Researcher: The target is a bacterial GA module-containing protein: EITAAINKVTQAKNDLNGNTNLATAKQNVQHAIDQLPNLNQAQRDEYRKQITNATIVPNVNAIQQASPTLNDALPQFKQGIAN

The starting design is an 82-residue minibinder: SITAKAKLEKKDGKRYATATLTLEDGTTEERTIELKDPSKFDALKNDPDAAEVFVQMFLRSVFPDEIPDPSSVDISVEMPQN

In silico complex, binder last:
Amino acid sequence: EITAAINKVTQAKNDLNGNTNLATAKQNVQHAIDQLPNLNQAQRDEYRKQITNATIVPNVNAIQQASPTLNDALPQFKQGIAN
Amino acid sequence: SITAKAKLEKKDGKRYATATLTLEDGTTEERTIELKDPSKFDALKNDPDAAEVFVQMFLRSVFPDEIPDPSSVDISVEMPQN
């Protein structure tokens, strides 16, 4: 039936858009984290792991919201580097 | 067993994150940092998932020897009242 065909096309389109949005969000957040100057490699690796494991866009956005705040705070307990 | 807590709070117009680690013998260690960007603080306050991500990384960053594996520590987060 035409209605069933329309539903199938709509569902396939939504699935593609959802996967594209998630993949794009992961790339954007990974790029943003790569730009943060104060993270050490272990912190970068943990965020990368969290990004890889995320299954929905809000979880990826949570990582993006959290990482700049950690980056800004790190100099306070690293005591800064003289140079 | 070791427990870790983090609190996000406002005091006297400033914004802080405080990490408290309680060791097995009951000894506590505390680290406090100022979160100087109001918009970043508000983003954590308004998104519990983001706050959880931040707190886990914050605790591991300030207590790296004591929390090498987040699955081995009970972690809790306290959000600001406002």

How does it sit?

Modeller: Its second helix lies across the target's helices, with binder Phe54 and Met57 against target Leu70. Its first helix meets target Thr69 and Asp72, and its third strand reaches target Ala73 and Gln76. All structures and outcomes here are computed, not measured, and real binding may differ.

Researcher: Binder Lys36, in a loop, has no steady contact, while Arg60 in helix 2 forms a salt bridge with target Glu46. Hypothetically, would K36P with R60L make binding worse or better?

Modeller: Better, in the prediction, so this becomes the current lead. Pro36 rests on target Ala73. Leu60 lies against target Gln43 and Glu46, and its backbone hydrogen-bonds to Asn40. Added packing may outweigh the lost bridge, though neither mutation is isolated.

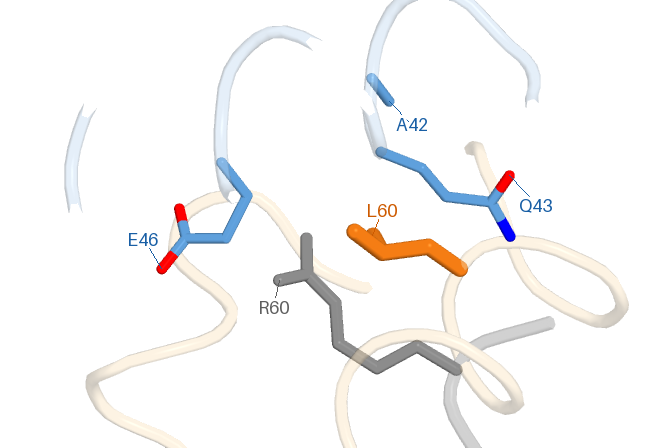
R60L beside target Ala42, Gln43 and Glu46, with the old side chain gray, the new orange and target residues blue. Dashes in these pictures mark polar contacts in a single prediction; a bond that most other predictions lack is treated as absent in the text.

Researcher: Binder Leu44 touches target Thr69, Asp49 grazes target Ala62, and Phe58 covers target Leu70 and Phe77. Assess whether L44F, D49F and F58K together damage binding.

Modeller: They do; predicted binding suffers badly, with no reliable placement. Putting lysine's charge against a hydrophobic patch is one plausible cause.

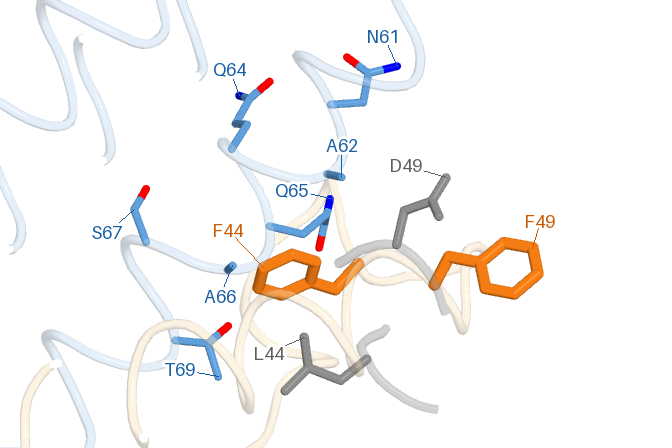
D49F and L44F overlaid on the earlier pose, near target Ala62, Gln65 and Thr69.

Researcher: Binder Lys40, in helix 1, touches target Thr69 and pairs with target Asp72. Does K40E leave binding intact?

Modeller: Yes, and it is predicted to improve it, so we keep it. Glu40 lies against both residues, but now places like charges together. The contacts don't explain the gain.

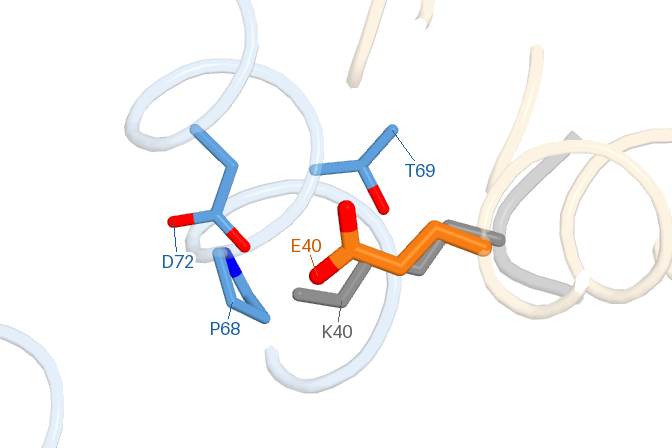
K40E beside target Pro68, Thr69 and Asp72.

Researcher: Binder Leu35 brushes target Thr69 and Ala73, and Pro36 rests on that alanine. Suppose someone swapped in L35N and P36D. Would that be an upgrade?

Modeller: No, a steep predicted downgrade. Asp36 gains a backbone hydrogen bond to target Gln76, but binder Ile33 loses target Ala73 and Leu74. The more polar loop may unsettle the neighbouring strand.

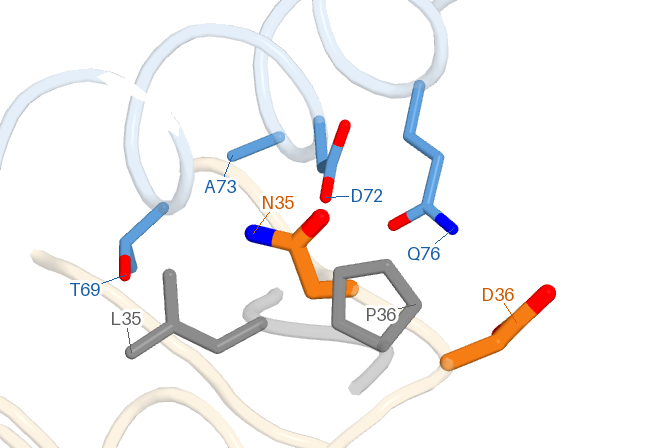
L35N and P36D near target Ala73 and Gln76.

Researcher: Binder Glu40 touches target Thr69 and Asp72, Asp47 skims target Ala62, and Asp69 pairs with target Lys49. What is the net effect of E40D, D47L and D69E?

Modeller: A large net loss in modelled binding. Asp40 stops packing against target Asp72, and Glu69 keeps the salt bridge. Leu47 reaches target Gln65 while binder Ala43 and Ala50 lose it, perhaps nudged aside.

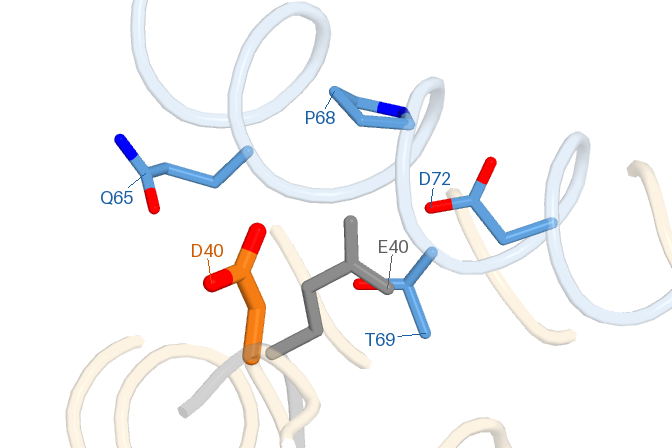
E40D beside target Thr69 and Asp72.

Researcher: In helix 2, binder Val53 touches target Ala66, Gln56 hydrogen-bonds to target Gln50, and Met57 contacts target Gln43, Glu46 and Tyr47. Does the V53I, Q56R, M57A mutant show enhanced affinity over the current lead?

Modeller: Yes, predicted affinity is enhanced, and all three carry forward. Ile53 reaches target Tyr47, Gln50, Ala62, Ile63 and Ala66. Arg56 lies against target Glu46, while Ala57 retains Tyr47 and a backbone hydrogen bond to Gln43. The smaller alanine may let the helix settle closer.

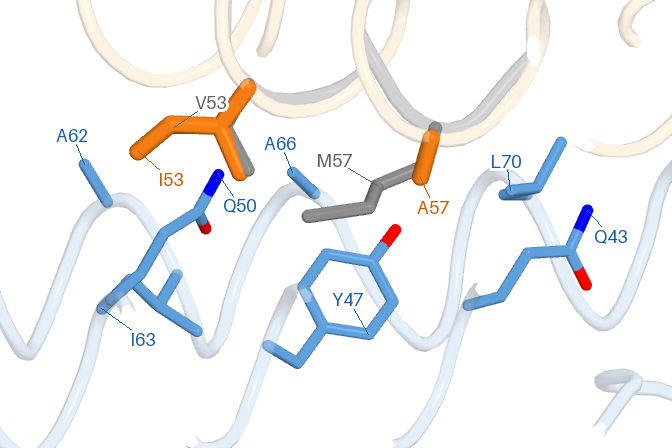
V53I and M57A among target Tyr47, Ile63 and Ala66.

Researcher: Binder Asp49 grazes target Asn59 and Ala62, Ile53 fills that pocket, and Ala57 faces target Tyr47. Would D49S, I53W and A57K make binding worse or better?

Modeller: Much worse, by the prediction, which finds no dependable pose. Tryptophan and lysine probably overcrowd this closely packed face.

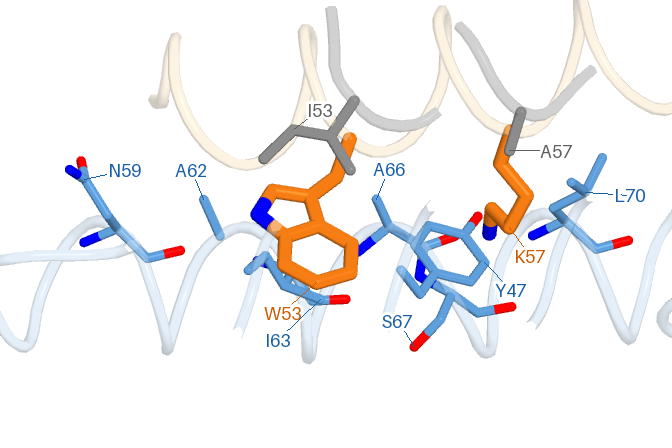
I53W and A57K overlaid on the earlier pose, near target Tyr47, Ile63 and Leu70.

Researcher: Take binder Ile53 alone, nestled between target Tyr47, Ala62 and their neighbours. Assess whether I53V damages binding.

Modeller: It does; predicted binding suffers. Valine, one carbon smaller, loses target Ala62 but keeps the other contacts. This isolates a benefit of isoleucine, probably a more complete fit.

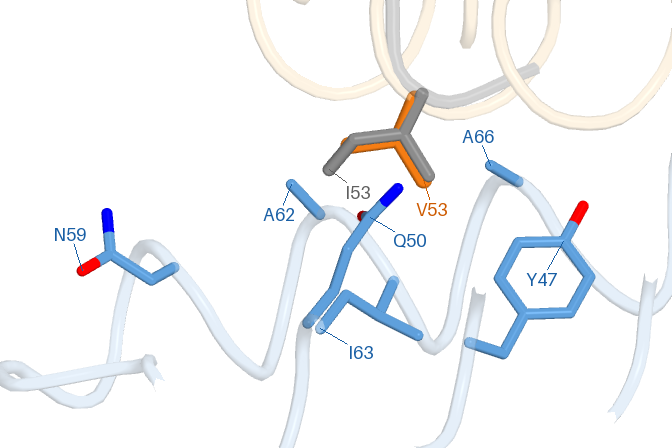
I53V among target Tyr47, Ala62 and Ile63.

Researcher: Binder Ala50 sits against target Ala62 and Gln65, and Arg56 against target Glu46. Does A50E with R56T leave binding intact?

Modeller: No, it severely impairs predicted binding, and the pose becomes uncertain. Glutamate may not fit alanine's space, and threonine removes a positive charge beside an acid.

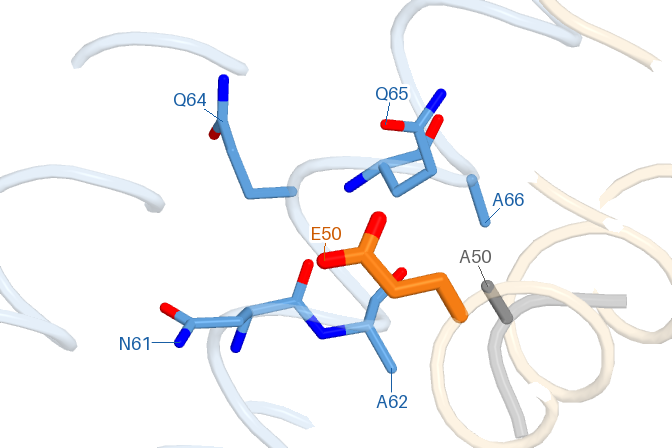
A50E overlaid on the earlier pose, near target Ala62 and Gln65.

Researcher: Binder Glu30, in strand 3, has no steady contact, and Leu35 only brushes target Thr69 and Ala73. Would swapping in E30T and L35I be an upgrade?

Modeller: Yes, a predicted upgrade, giving a new current lead. The contacts stay the same and offer no explanation. Both new residues are beta-branched, which might steady the strand and adjoining loop.

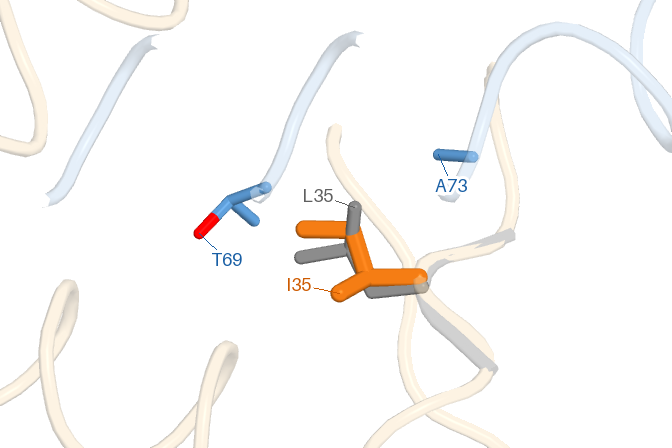
L35I near target Thr69 and Ala73.

Researcher: Binder Ile33 touches target Ala73, Leu74 and Phe77, Glu40 meets target Thr69 and Asp72, and Ala43 meets target Gln65. What is the net effect of I33V, E40Q and A43D?

Modeller: A heavy predicted loss. Gln40 hydrogen-bonds to target Asp72 and Asp43 keeps target Gln65, but Val33 loses target Leu74. Binder Ala50 and Leu60 also shed contacts, suggesting a looser fit overall.

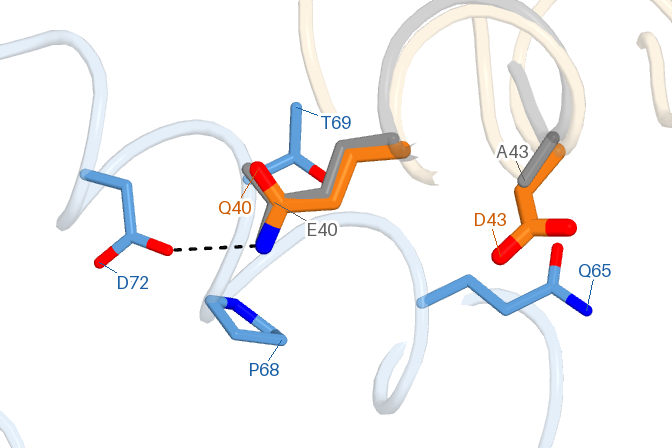
E40Q and A43D beside target Gln65 and Asp72.

Researcher: Binder Ser61, in helix 2, hydrogen-bonds to target Gln43. Does S61M enhance affinity?

Modeller: No, predicted affinity is greatly diminished, with no trustworthy pose. Methionine lacks serine's hydroxyl and is much longer, so this spot probably needs something small, polar or both.

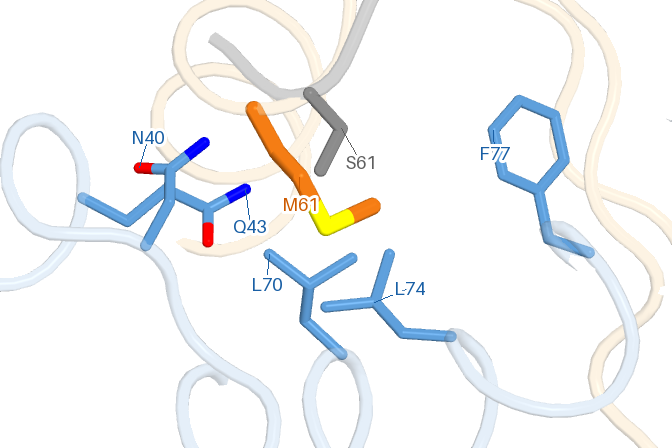
S61M overlaid on the earlier pose, near target Gln43, Leu70 and Phe77.

Researcher: Binder Glu34 hydrogen-bonds to target Gln76, Glu40 lies against target Thr69 and Asp72, and Ile53 occupies the pocket by target Tyr47. Would E34M, E40L and I53Y make binding worse or better?

Modeller: Far worse in the model, which cannot place the binder with confidence. Tyrosine may overfill the pocket, though replacing two polar side chains could also matter.

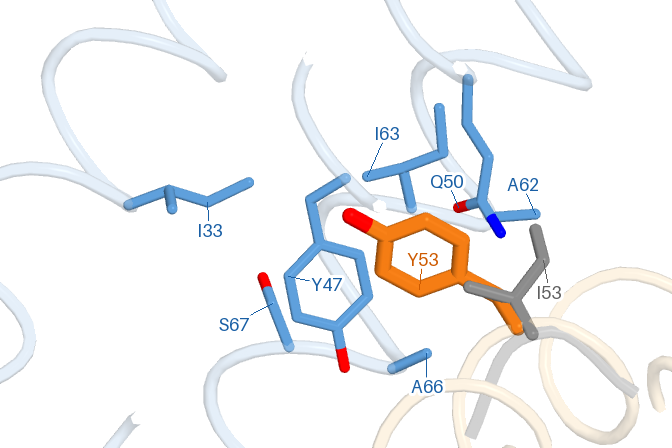
I53Y overlaid on the earlier pose, near target Tyr47, Ile63 and Ala66.

Researcher: Binder Phe58 covers target Leu70 and Phe77, while Ser71, in a loop, skims target Glu46 and Lys49. Assess whether F58M with S71W damages binding.

Modeller: It does; predicted binding drops sharply and no pose is convincing. Both mutants lacking Phe58 fare badly, hinting that its ring matters, but neither changes it alone.

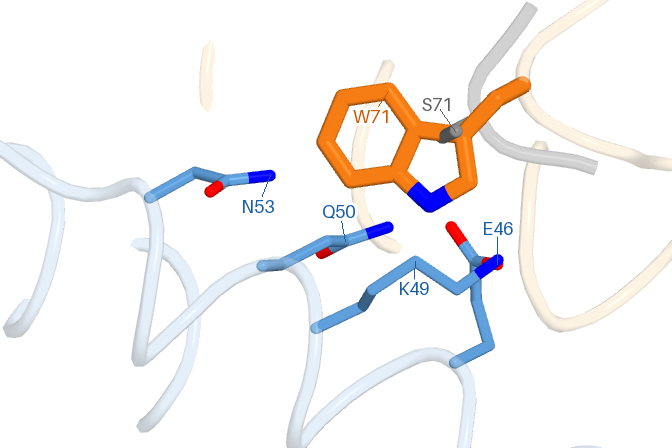
S71W near target Glu46 and Lys49.

Researcher: Binder Glu34 hydrogen-bonds to target Gln76, and Glu40 touches target Thr69 and Asp72. Does E34H with E40D leave binding intact?

Modeller: Yes, essentially untouched in the prediction, and the current lead stays. His34 preserves the hydrogen bond, and Asp40 still touches target Thr69. The earlier loss involving E40D may therefore owe more to D47L or D69E.

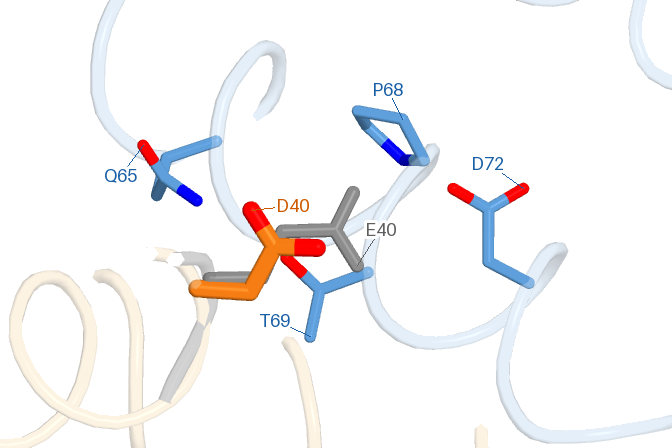
E40D near target Pro68, Thr69 and Asp72.

Researcher: Binder Glu34 bonds to target Gln76, and Leu60 lies across target Ala42, Gln43 and Glu46. Would E34R with L60K be an upgrade?

Modeller: No, a major predicted downgrade, without a reliable pose. Lysine may pack less well than leucine, although Arg34 could equally be responsible.

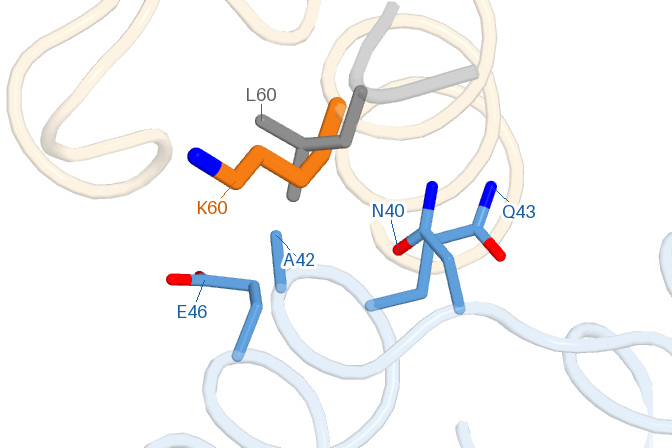
L60K overlaid on the earlier pose, near target Ala42, Gln43 and Glu46.

Researcher: With binder Glu34 at target Gln76 and Ile53 among target Tyr47, Ala62 and Ile63, what is the net effect of E34Y and I53M?

Modeller: A large predicted loss, leaving the placement uncertain. Flexible methionine may fill the pocket less snugly than branched isoleucine, but tyrosine's share is unknown.

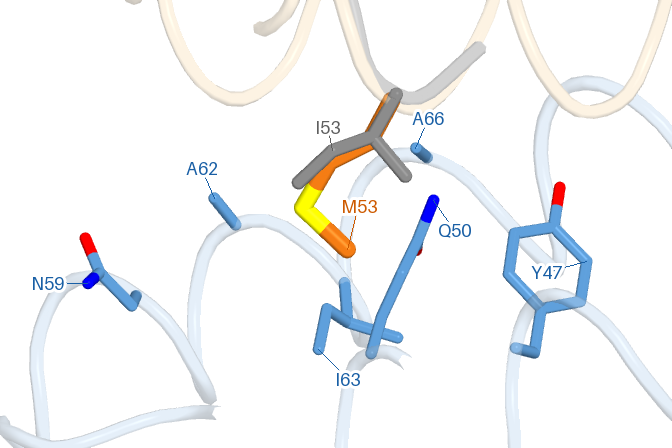
I53M overlaid on the earlier pose, near target Tyr47, Ala62 and Ile63.

Researcher: Which design is best overall?

Modeller: The one carrying E30T, L35I, K36P, K40E, V53I, Q56R, M57A and R60L. It has a confidently modelled interface and is predicted to bind far better than the start: SITAKAKLEKKDGKRYATATLTLEDGTTETRTIEIPDPSEFDALKNDPDAAEIFVRAFLLSVFPDEIPDPSSVDISVEMPQN

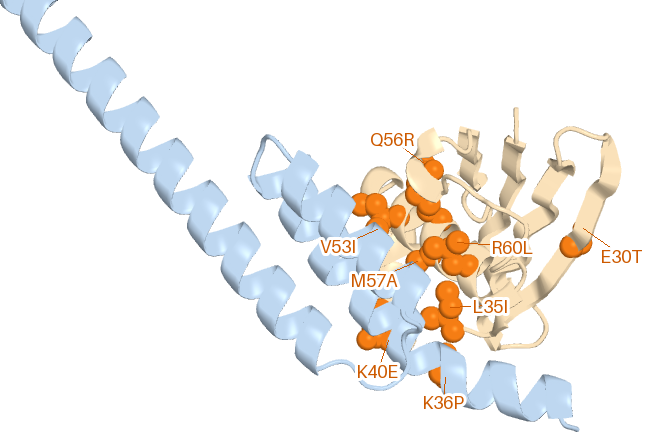
The final complex, target pale blue and binder pale orange, with side chains that differ from the start as orange spheres.

Researcher: What does this target want from a binder?

Modeller: The predictions favor a close-fitting, largely nonpolar second helix. The clearest evidence supports binder Ile53 in the pocket by target Tyr47 and Ile63, and small, polar Ser61 at target Gln43. Binder Glu40 also beats lysine, for unclear reasons.

Less directly, they favor alanine at binder positions 50 and 57, Leu60 across target Gln43, and Arg56 beside target Glu46. Hydrophobic Ile33, Phe54, Phe58 and Val62 on the binder cover the target's Leu70, Leu74 and Phe77 patch, while position 34 supplies a hydrogen bond to target Gln76.

They argue against shrinking or enlarging Ile53, putting long side chains at binder positions 50, 57 or 61, and placing charges against the hydrophobic patch, though most of these warnings come from combined mutations.